The target is an ASCH domain-containing protein from an Altiarchaeales archaeon.

Target sequence, possibly one domain of the protein: MTEKRKRLNFRKKYGKKILEGKKTATIRLGRIEKYRVGDLVDIYAGDEKIATAVISKVKHLTFSQLTREDARKDGFKSKSELKRALKRIYKKDFKSDSEITQIEFFLDKSSNE

Starting nanobody, numbered sequentially along the chain: QVQLVETGGGLVQAGGSLRLSCAASGRDANTWVYAWFRQAPGTEREFVALILFNGSTSYADSVKGRFVISRDNDKNMAYLQMNSLKSEDTAIYYCGAVRGVRGGSLRSPSSYDYWGQGTQVTVSS

All structures and binding outcomes described here come from computation, and none has been measured.

The first trial puts glycine in place of Ser58, in the binder's CDR2, and predicted affinity is higher. The serine packs against the target's Val37 and hydrogen bonds to its backbone, whereas glycine only grazes that residue. The binder's Arg107, in CDR3, gains a hydrogen bond to the Val37 backbone, so removing the serine side chain may give the arginine better access. This variant becomes the current lead.

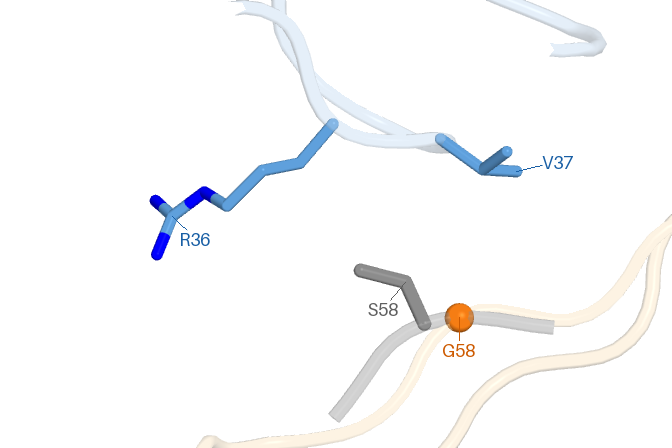
Glycine in place of binder Ser58 near target Arg36 and Val37, with the old side chain in gray, the new one in orange and target residues in blue. The close-ups each come from a single predicted structure, whose polar contacts are dashed; the discussion ignores those that don't recur across predictions.

Arginine in place of Ser105, in CDR3, ranks worse than the current lead. The serine hydrogen bonds to the backbone of target Gly38. Arginine gives up that bond, rests against target Leu40 and brings its positive charge close to target Arg5, while binder Gly103 loses its backbone hydrogen bond to target Asp108. Charge repulsion and the lost bonds probably outweigh the new packing, and the serine stays.

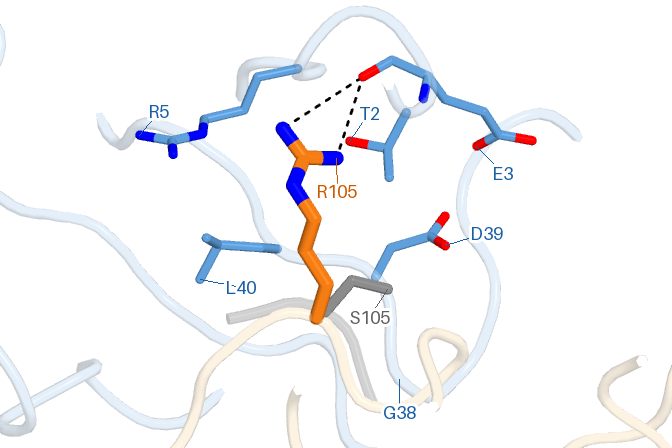
Arginine in place of binder Ser105, with target Arg5, Gly38, Asp39 and Leu40.

With asparagine in place of Gly104, also in CDR3, predicted affinity is about the same. Both residues make only slight contact with the target's Leu40 and Val54. The loop appears to have room for the amide without finding it a partner, and the mutation is not carried forward.

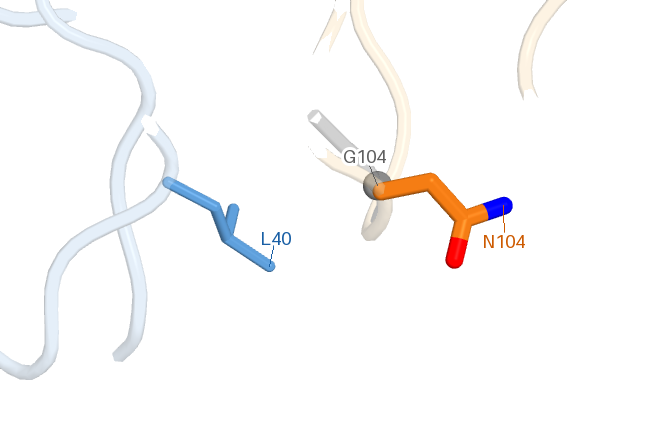
Asparagine in place of binder Gly104, beside target Leu40.

Tyrosine in place of Arg107 is strongly disfavored by the calculation. Although the arginine lies near the like charge of target Arg36, it packs against that residue, hydrogen bonds to the Val37 backbone and forms a salt bridge with target Asp39. The variant cannot be placed reliably on the target. A neutral, rigid ring is probably a poor substitute for a long side chain ending in several hydrogen bond donors, and Arg107 is retained.

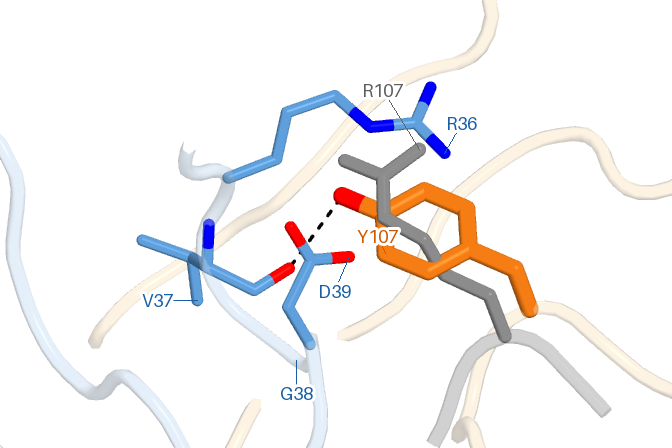
Tyrosine in place of binder Arg107, with target residues Arg36 to Asp39.

The next trial combines two CDR2 mutations, phenylalanine in place of Leu52 and leucine in place of Gly58, and comes out far behind in the prediction. In the current lead, Leu52 lies against the target's Val37 and Ser56, and Gly58 just reaches Val37. The variant's binding mode is uncertain. Added bulk around Val37 could obstruct the fit, but neither mutation can be singled out, and both are dropped.

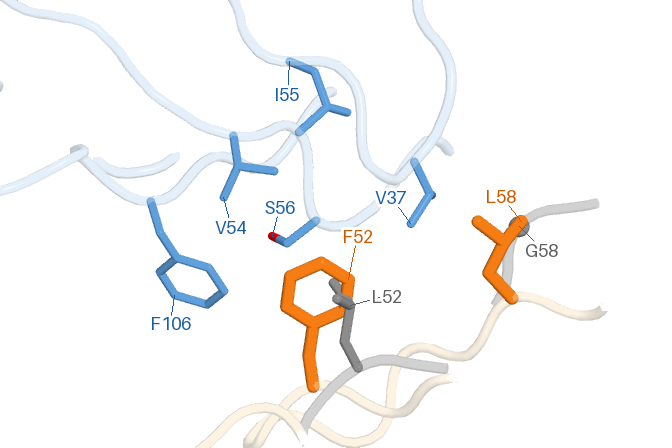
Phenylalanine in place of binder Leu52 and leucine in place of binder Gly58, near target Val37, Val54, Ser56 and Phe106.

Valine in place of Thr57 in CDR2, together with asparagine in place of Leu106 in CDR3, gives much lower predicted affinity. Thr57 has only marginal contact with target Val37. Leu106 is more involved, packing on target Gly38 and Val54 and forming a main-chain hydrogen bond with Gly38. No dependable model of the new complex emerges. A polar amide may suit this nonpolar contact poorly, although the valine could also contribute. The current lead stands.

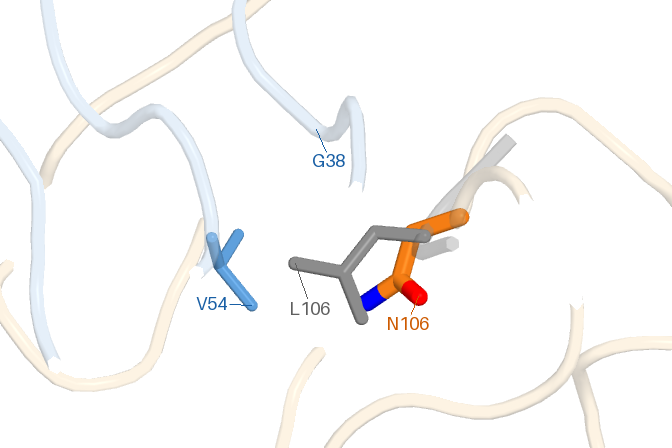
Asparagine in place of binder Leu106, with target Gly38 and Val54.

A variant with aspartate in place of Gly58 and alanine in place of Ser105 ranks far worse, and its position on the target is unresolved. Aspartate introduces a charge where glycine skims the hydrophobic target residue Val37. Alanine lacks the hydroxyl with which serine can bond to the backbone of target Gly38. Either change might be costly, and neither is kept.

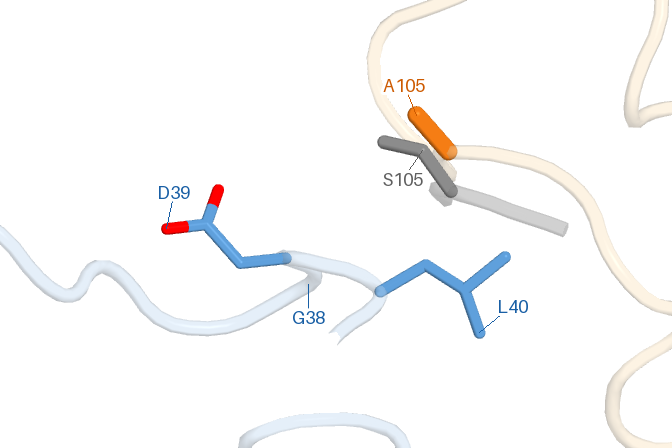
Alanine in place of binder Ser105, with target Gly38, Asp39 and Leu40.

Predicted affinity is much lower with phenylalanine in place of Leu50 and glycine in place of Ser56, both in CDR2. Leu50 lightly touches the target's Val37 and Gly38, and the binder's Ser56 hydrogen bonds to the backbone of the target's own Ser56. The calculation finds no convincing arrangement for the variant. Crowding by the ring and loss of the hydroxyl are both possible causes, and the pair is discarded.

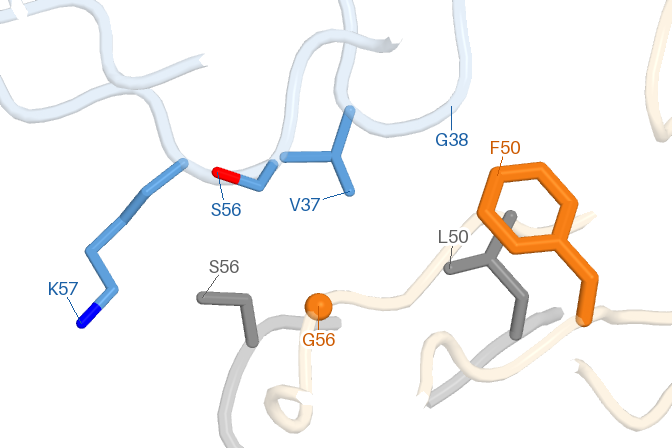
Phenylalanine in place of binder Leu50 and glycine in place of binder Ser56, near target Val37, Gly38, Ser56 and Lys57.

Isoleucine in place of Gly58, paired with phenylalanine in place of Leu106, falls far behind the current lead in the prediction. Both mutations enlarge binder residues facing the same stretch of target, one near Val37 and the other on Gly38 and Val54. Extra volume might prevent the close approach needed for the main-chain bond to Gly38, but without a trustworthy pose this remains conjecture. Gly58 and Leu106 stay.

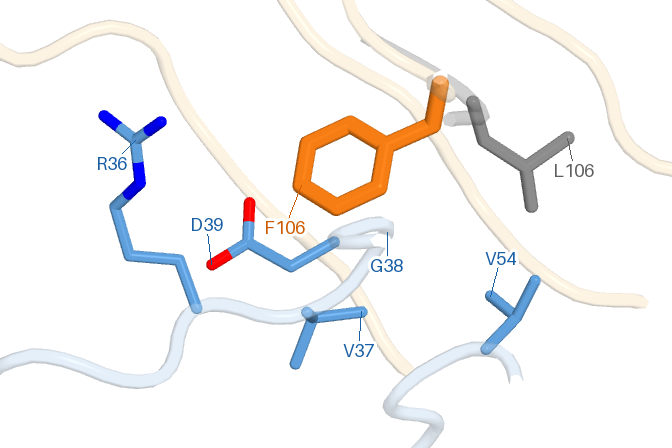
Phenylalanine in place of binder Leu106, with the variant laid onto the earlier design's pose, near target Arg36 to Asp39 and Val54.

The calculation strongly disfavors tyrosine in place of both Ser105 and Arg107. The original residues bond to three consecutive target positions, the serine to Gly38 and the arginine to Val37 and Asp39, and the variant has no well-defined placement. Tyrosine at 107 already carries a large penalty alone, so the result says little about tyrosine at 105. Neither mutation is adopted.

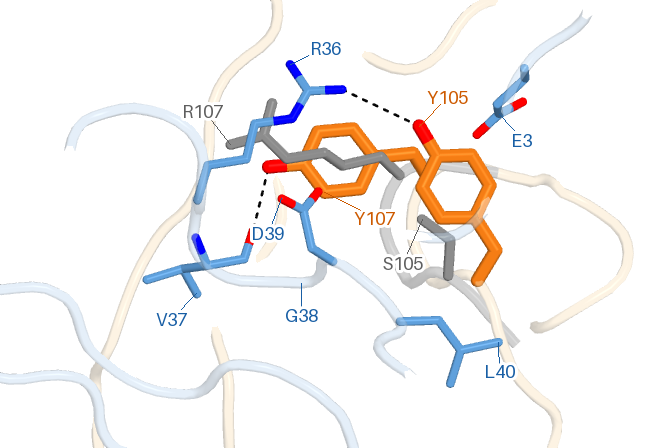
Tyrosine in place of binder Ser105 and Arg107, with target Glu3 and residues Arg36 to Leu40.

Lysine in place of Arg107 ranks far worse. It preserves the positive charge, yet the complex can no longer be modelled with confidence. Charge alone therefore seems insufficient. Arginine's reach and broad, flat guanidinium group may be what allow it to lie against target Arg36 while bonding to the Val37 backbone and Asp39. The arginine remains.

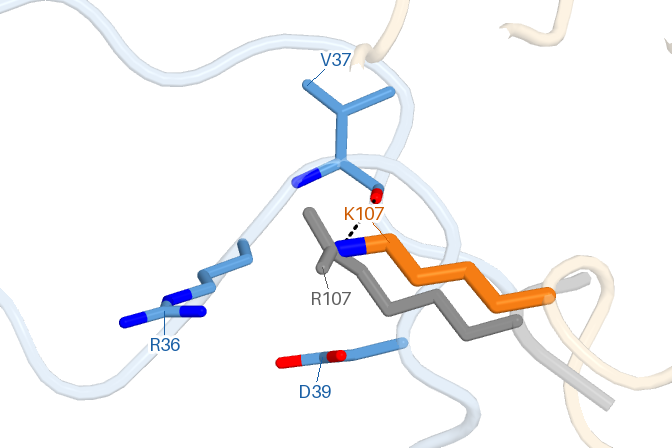
Lysine in place of binder Arg107, with target Arg36, Val37 and Asp39.

With tryptophan in place of Leu50, predicted affinity is far lower, and the binder has no reliable docking position. The leucine's light contact with target Val37 and Gly38 apparently does not signal space for a large ring. Crowding would also fit the earlier variant containing phenylalanine here. Leu50 is kept.

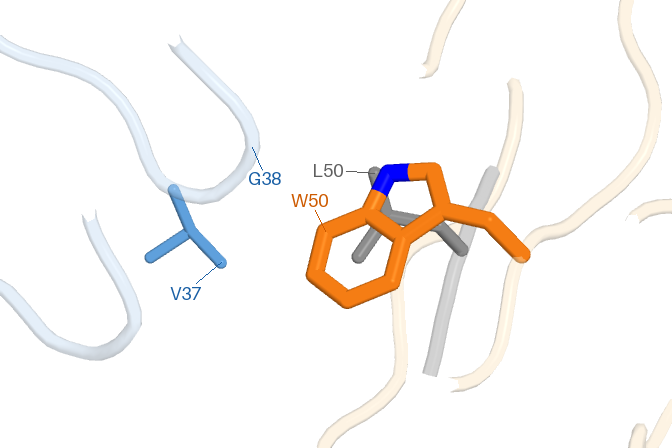
Tryptophan in place of binder Leu50, beside target Val37 and Gly38.

With arginine in place of Gly100, in CDR3, predicted affinity is far higher. The glycine has no stable contact with the target, whereas arginine reaches its C-terminal tail, packing on Ser110 and forming a salt bridge with Glu113. The binder also shifts. Its Leu50, Ser56 and Val101 gain packing on target Val37, Ser56 and Leu40, respectively. In exchange, its Gly103 and Ser105 lose their hydrogen bonds to target Asp108 and Gly38, and its Leu106 leaves target Val54. The gain plausibly reflects both a long cationic side chain meeting an acidic tail and the altered fit. This variant is now the current lead.

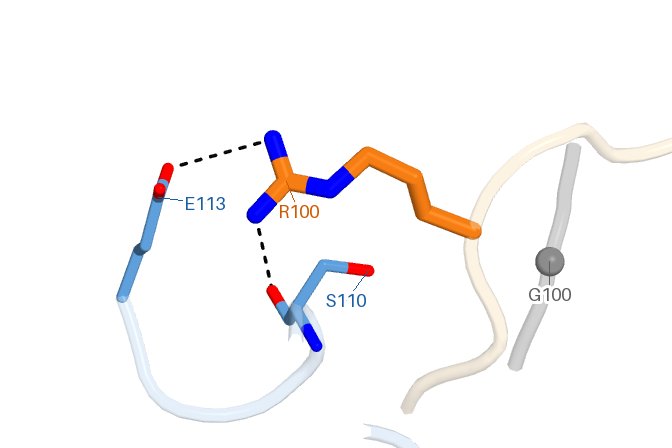
Arginine in place of binder Gly100, with the old binder laid onto the new pose, near target Ser110 and Glu113.

Asparagine in place of Ser56 and proline in place of Val101 together come out ahead in the prediction. Asparagine preserves the serine's packing and hydrogen bond to the backbone of target Ser56. Valine packs on target Leu40 and Asp108, while proline packs on Leu40 and Val54, a more uniformly hydrophobic pair. Proline may also stiffen CDR3, but the contributions of the two mutations cannot be separated. Both enter the current lead.

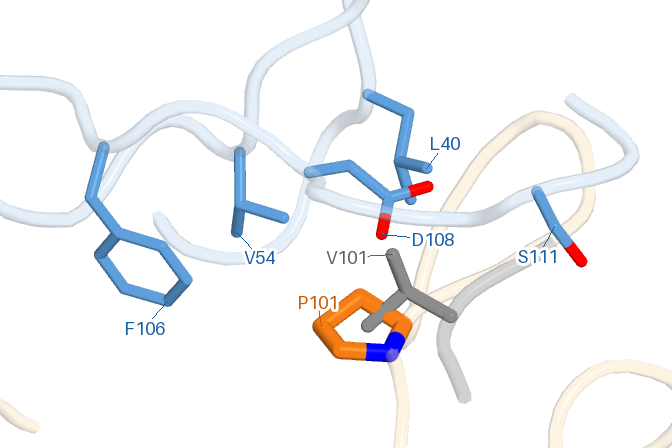
Proline in place of binder Val101, with target Leu40, Val54, Phe106 and Asp108.

Methionine in place of Arg102 and arginine in place of Gly104, both in CDR3, lower the predicted affinity. Arg102 only brushes target Leu40, and methionine instead packs on target Ser110, a contact that binder Arg100 loses. In the current lead, Gly104 forms a main-chain hydrogen bond with Leu40, which its replacement hardly contacts. Binder Pro101 trades Leu40 for target Phe106, Gly103 switches its bond from target Arg5 to Asp108, and Ser105 regains its bond to target Gly38. These new contacts seem not to repay those lost, and the pair is set aside.

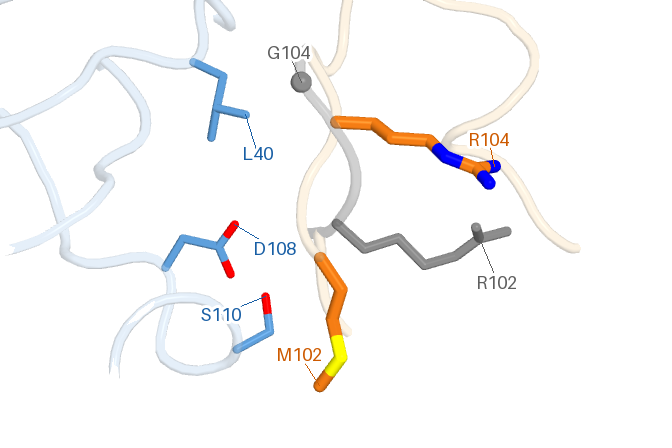
Arginine in place of binder Gly104 and methionine in place of binder Arg102, with the old binder laid onto the new pose, near target Leu40, Asp108 and Ser110.

Leucine in place of Arg107 is heavily disfavored by the calculation, and no credible pose results. In the current lead, the arginine still packs on target Arg36 and bonds to the Val37 backbone, although it no longer pairs with Asp39. Leucine removes the like charge next to Arg36 but offers no side-chain hydrogen bond donor. As with tyrosine and lysine, the loss of arginine's particular shape and bonding geometry is a likely cause. Arg107 stays.

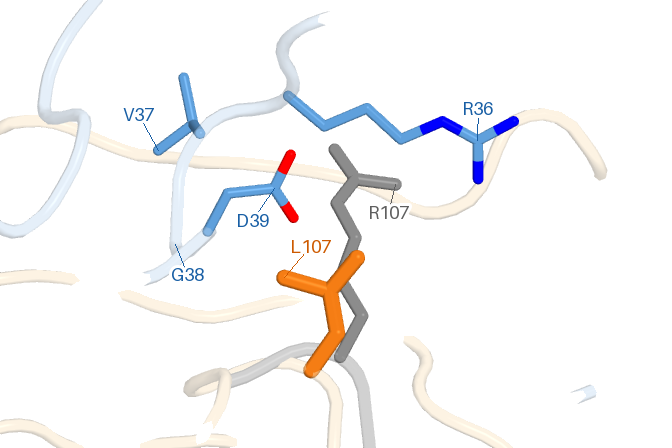
Leucine in place of binder Arg107, with target residues Arg36 to Asp39.

Methionine in place of Arg102, on its own, ranks worse. Arginine has little direct contact, while methionine packs on target Val54 and Phe106 and bonds through its backbone to target Asp108. Binder Gly103 also gains a bond to Asp108, and Arg100 gains one to the backbone of target Leu107. However, Arg100 stops packing on target Ser110, and Pro101 leaves target Leu40 and Val54. Methionine appears to win its contacts at its neighbors' expense, and it is not retained.

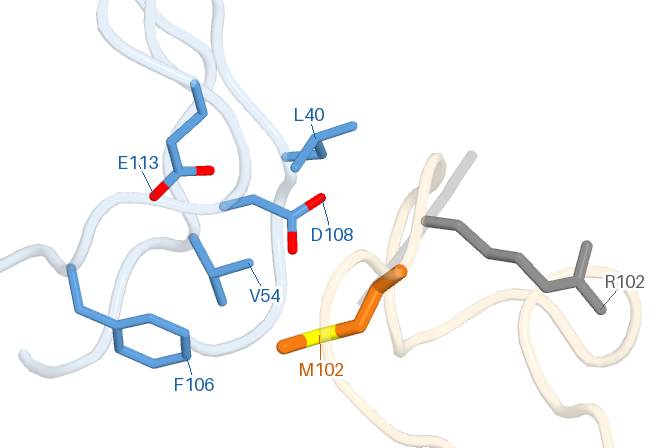
Methionine in place of binder Arg102, with target Leu40, Val54, Phe106 and Asp108.

Combining methionine in place of Arg102 with leucine in place of Ser108, in CDR3, gives far lower predicted affinity. Methionine again packs on target Phe106 and makes a backbone bond to target Asp108, while binder Arg100 and Ser105 lose their packing on target Ser110 and Asp39, respectively. The drop exceeds that of methionine alone, which suggests an added cost from leucine. Neither residue at binder position 108 contacts the target consistently, so direct contacts do not explain that cost. Both mutations are dropped.

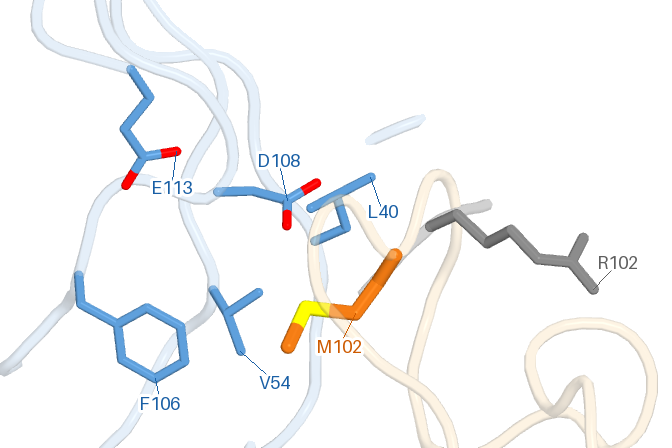
Methionine in place of binder Arg102, near target Leu40, Val54, Phe106, Asp108 and Glu113.

The best design overall carries asparagine in place of Ser56, glycine in place of Ser58, arginine in place of Gly100 and proline in place of Val101. It ranks far better than the starting nanobody, and its interface is predicted with confidence.

Final sequence: QVQLVETGGGLVQAGGSLRLSCAASGRDANTWVYAWFRQAPGTEREFVALILFNGNTGYADSVKGRFVISRDNDKNMAYLQMNSLKSEDTAIYYCGAVRRPRGGSLRSPSSYDYWGQGTQVTVSS

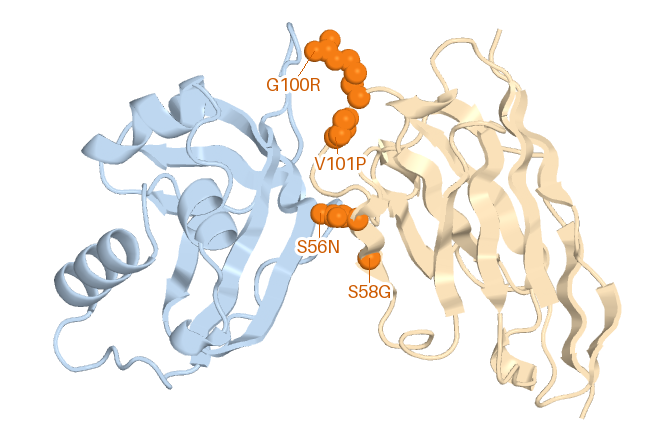
The whole final complex, with the target in pale blue, the binder in pale orange and side chains that differ from the start as orange spheres.

Against this target, the predictions favor a CDR3 that runs closely along target Arg36 to Leu40. Binder Gly104 and Leu106 make main-chain hydrogen bonds with Leu40 and Gly38, the small polar Ser105 bonds to Asp39, and the Gly103 backbone bonds to target Arg5. The clearest side-chain preference is for arginine at binder position 107, lying on Arg36 and bonding to the Val37 backbone. Arginine at 100 brings the largest predicted gain. It reaches the target's tail and packs on Ser110, though its salt bridge with Glu113 does not persist in the final model.

The target's hydrophobic residues are best met, in these models, by binder Leu50 on Val37, Leu52 on Val54 and Phe106, Phe53 on Phe106, and Pro101 on Leu40 and Val54. The favored designs also have glycine at binder position 58 and a small polar side chain at 56 that bonds to the backbone of target Ser56. Asn56 and Pro101 are supported only as a pair.

The predictions argue against tyrosine, lysine or leucine at binder position 107, tryptophan at 50, arginine at 105 near target Arg5, and methionine at 102, where added contacts displace existing ones. Larger residues at 52 and 58, replacements for Leu106 and leucine at 108 are also disfavored, but only in combination with other mutations, so their individual effects remain uncertain.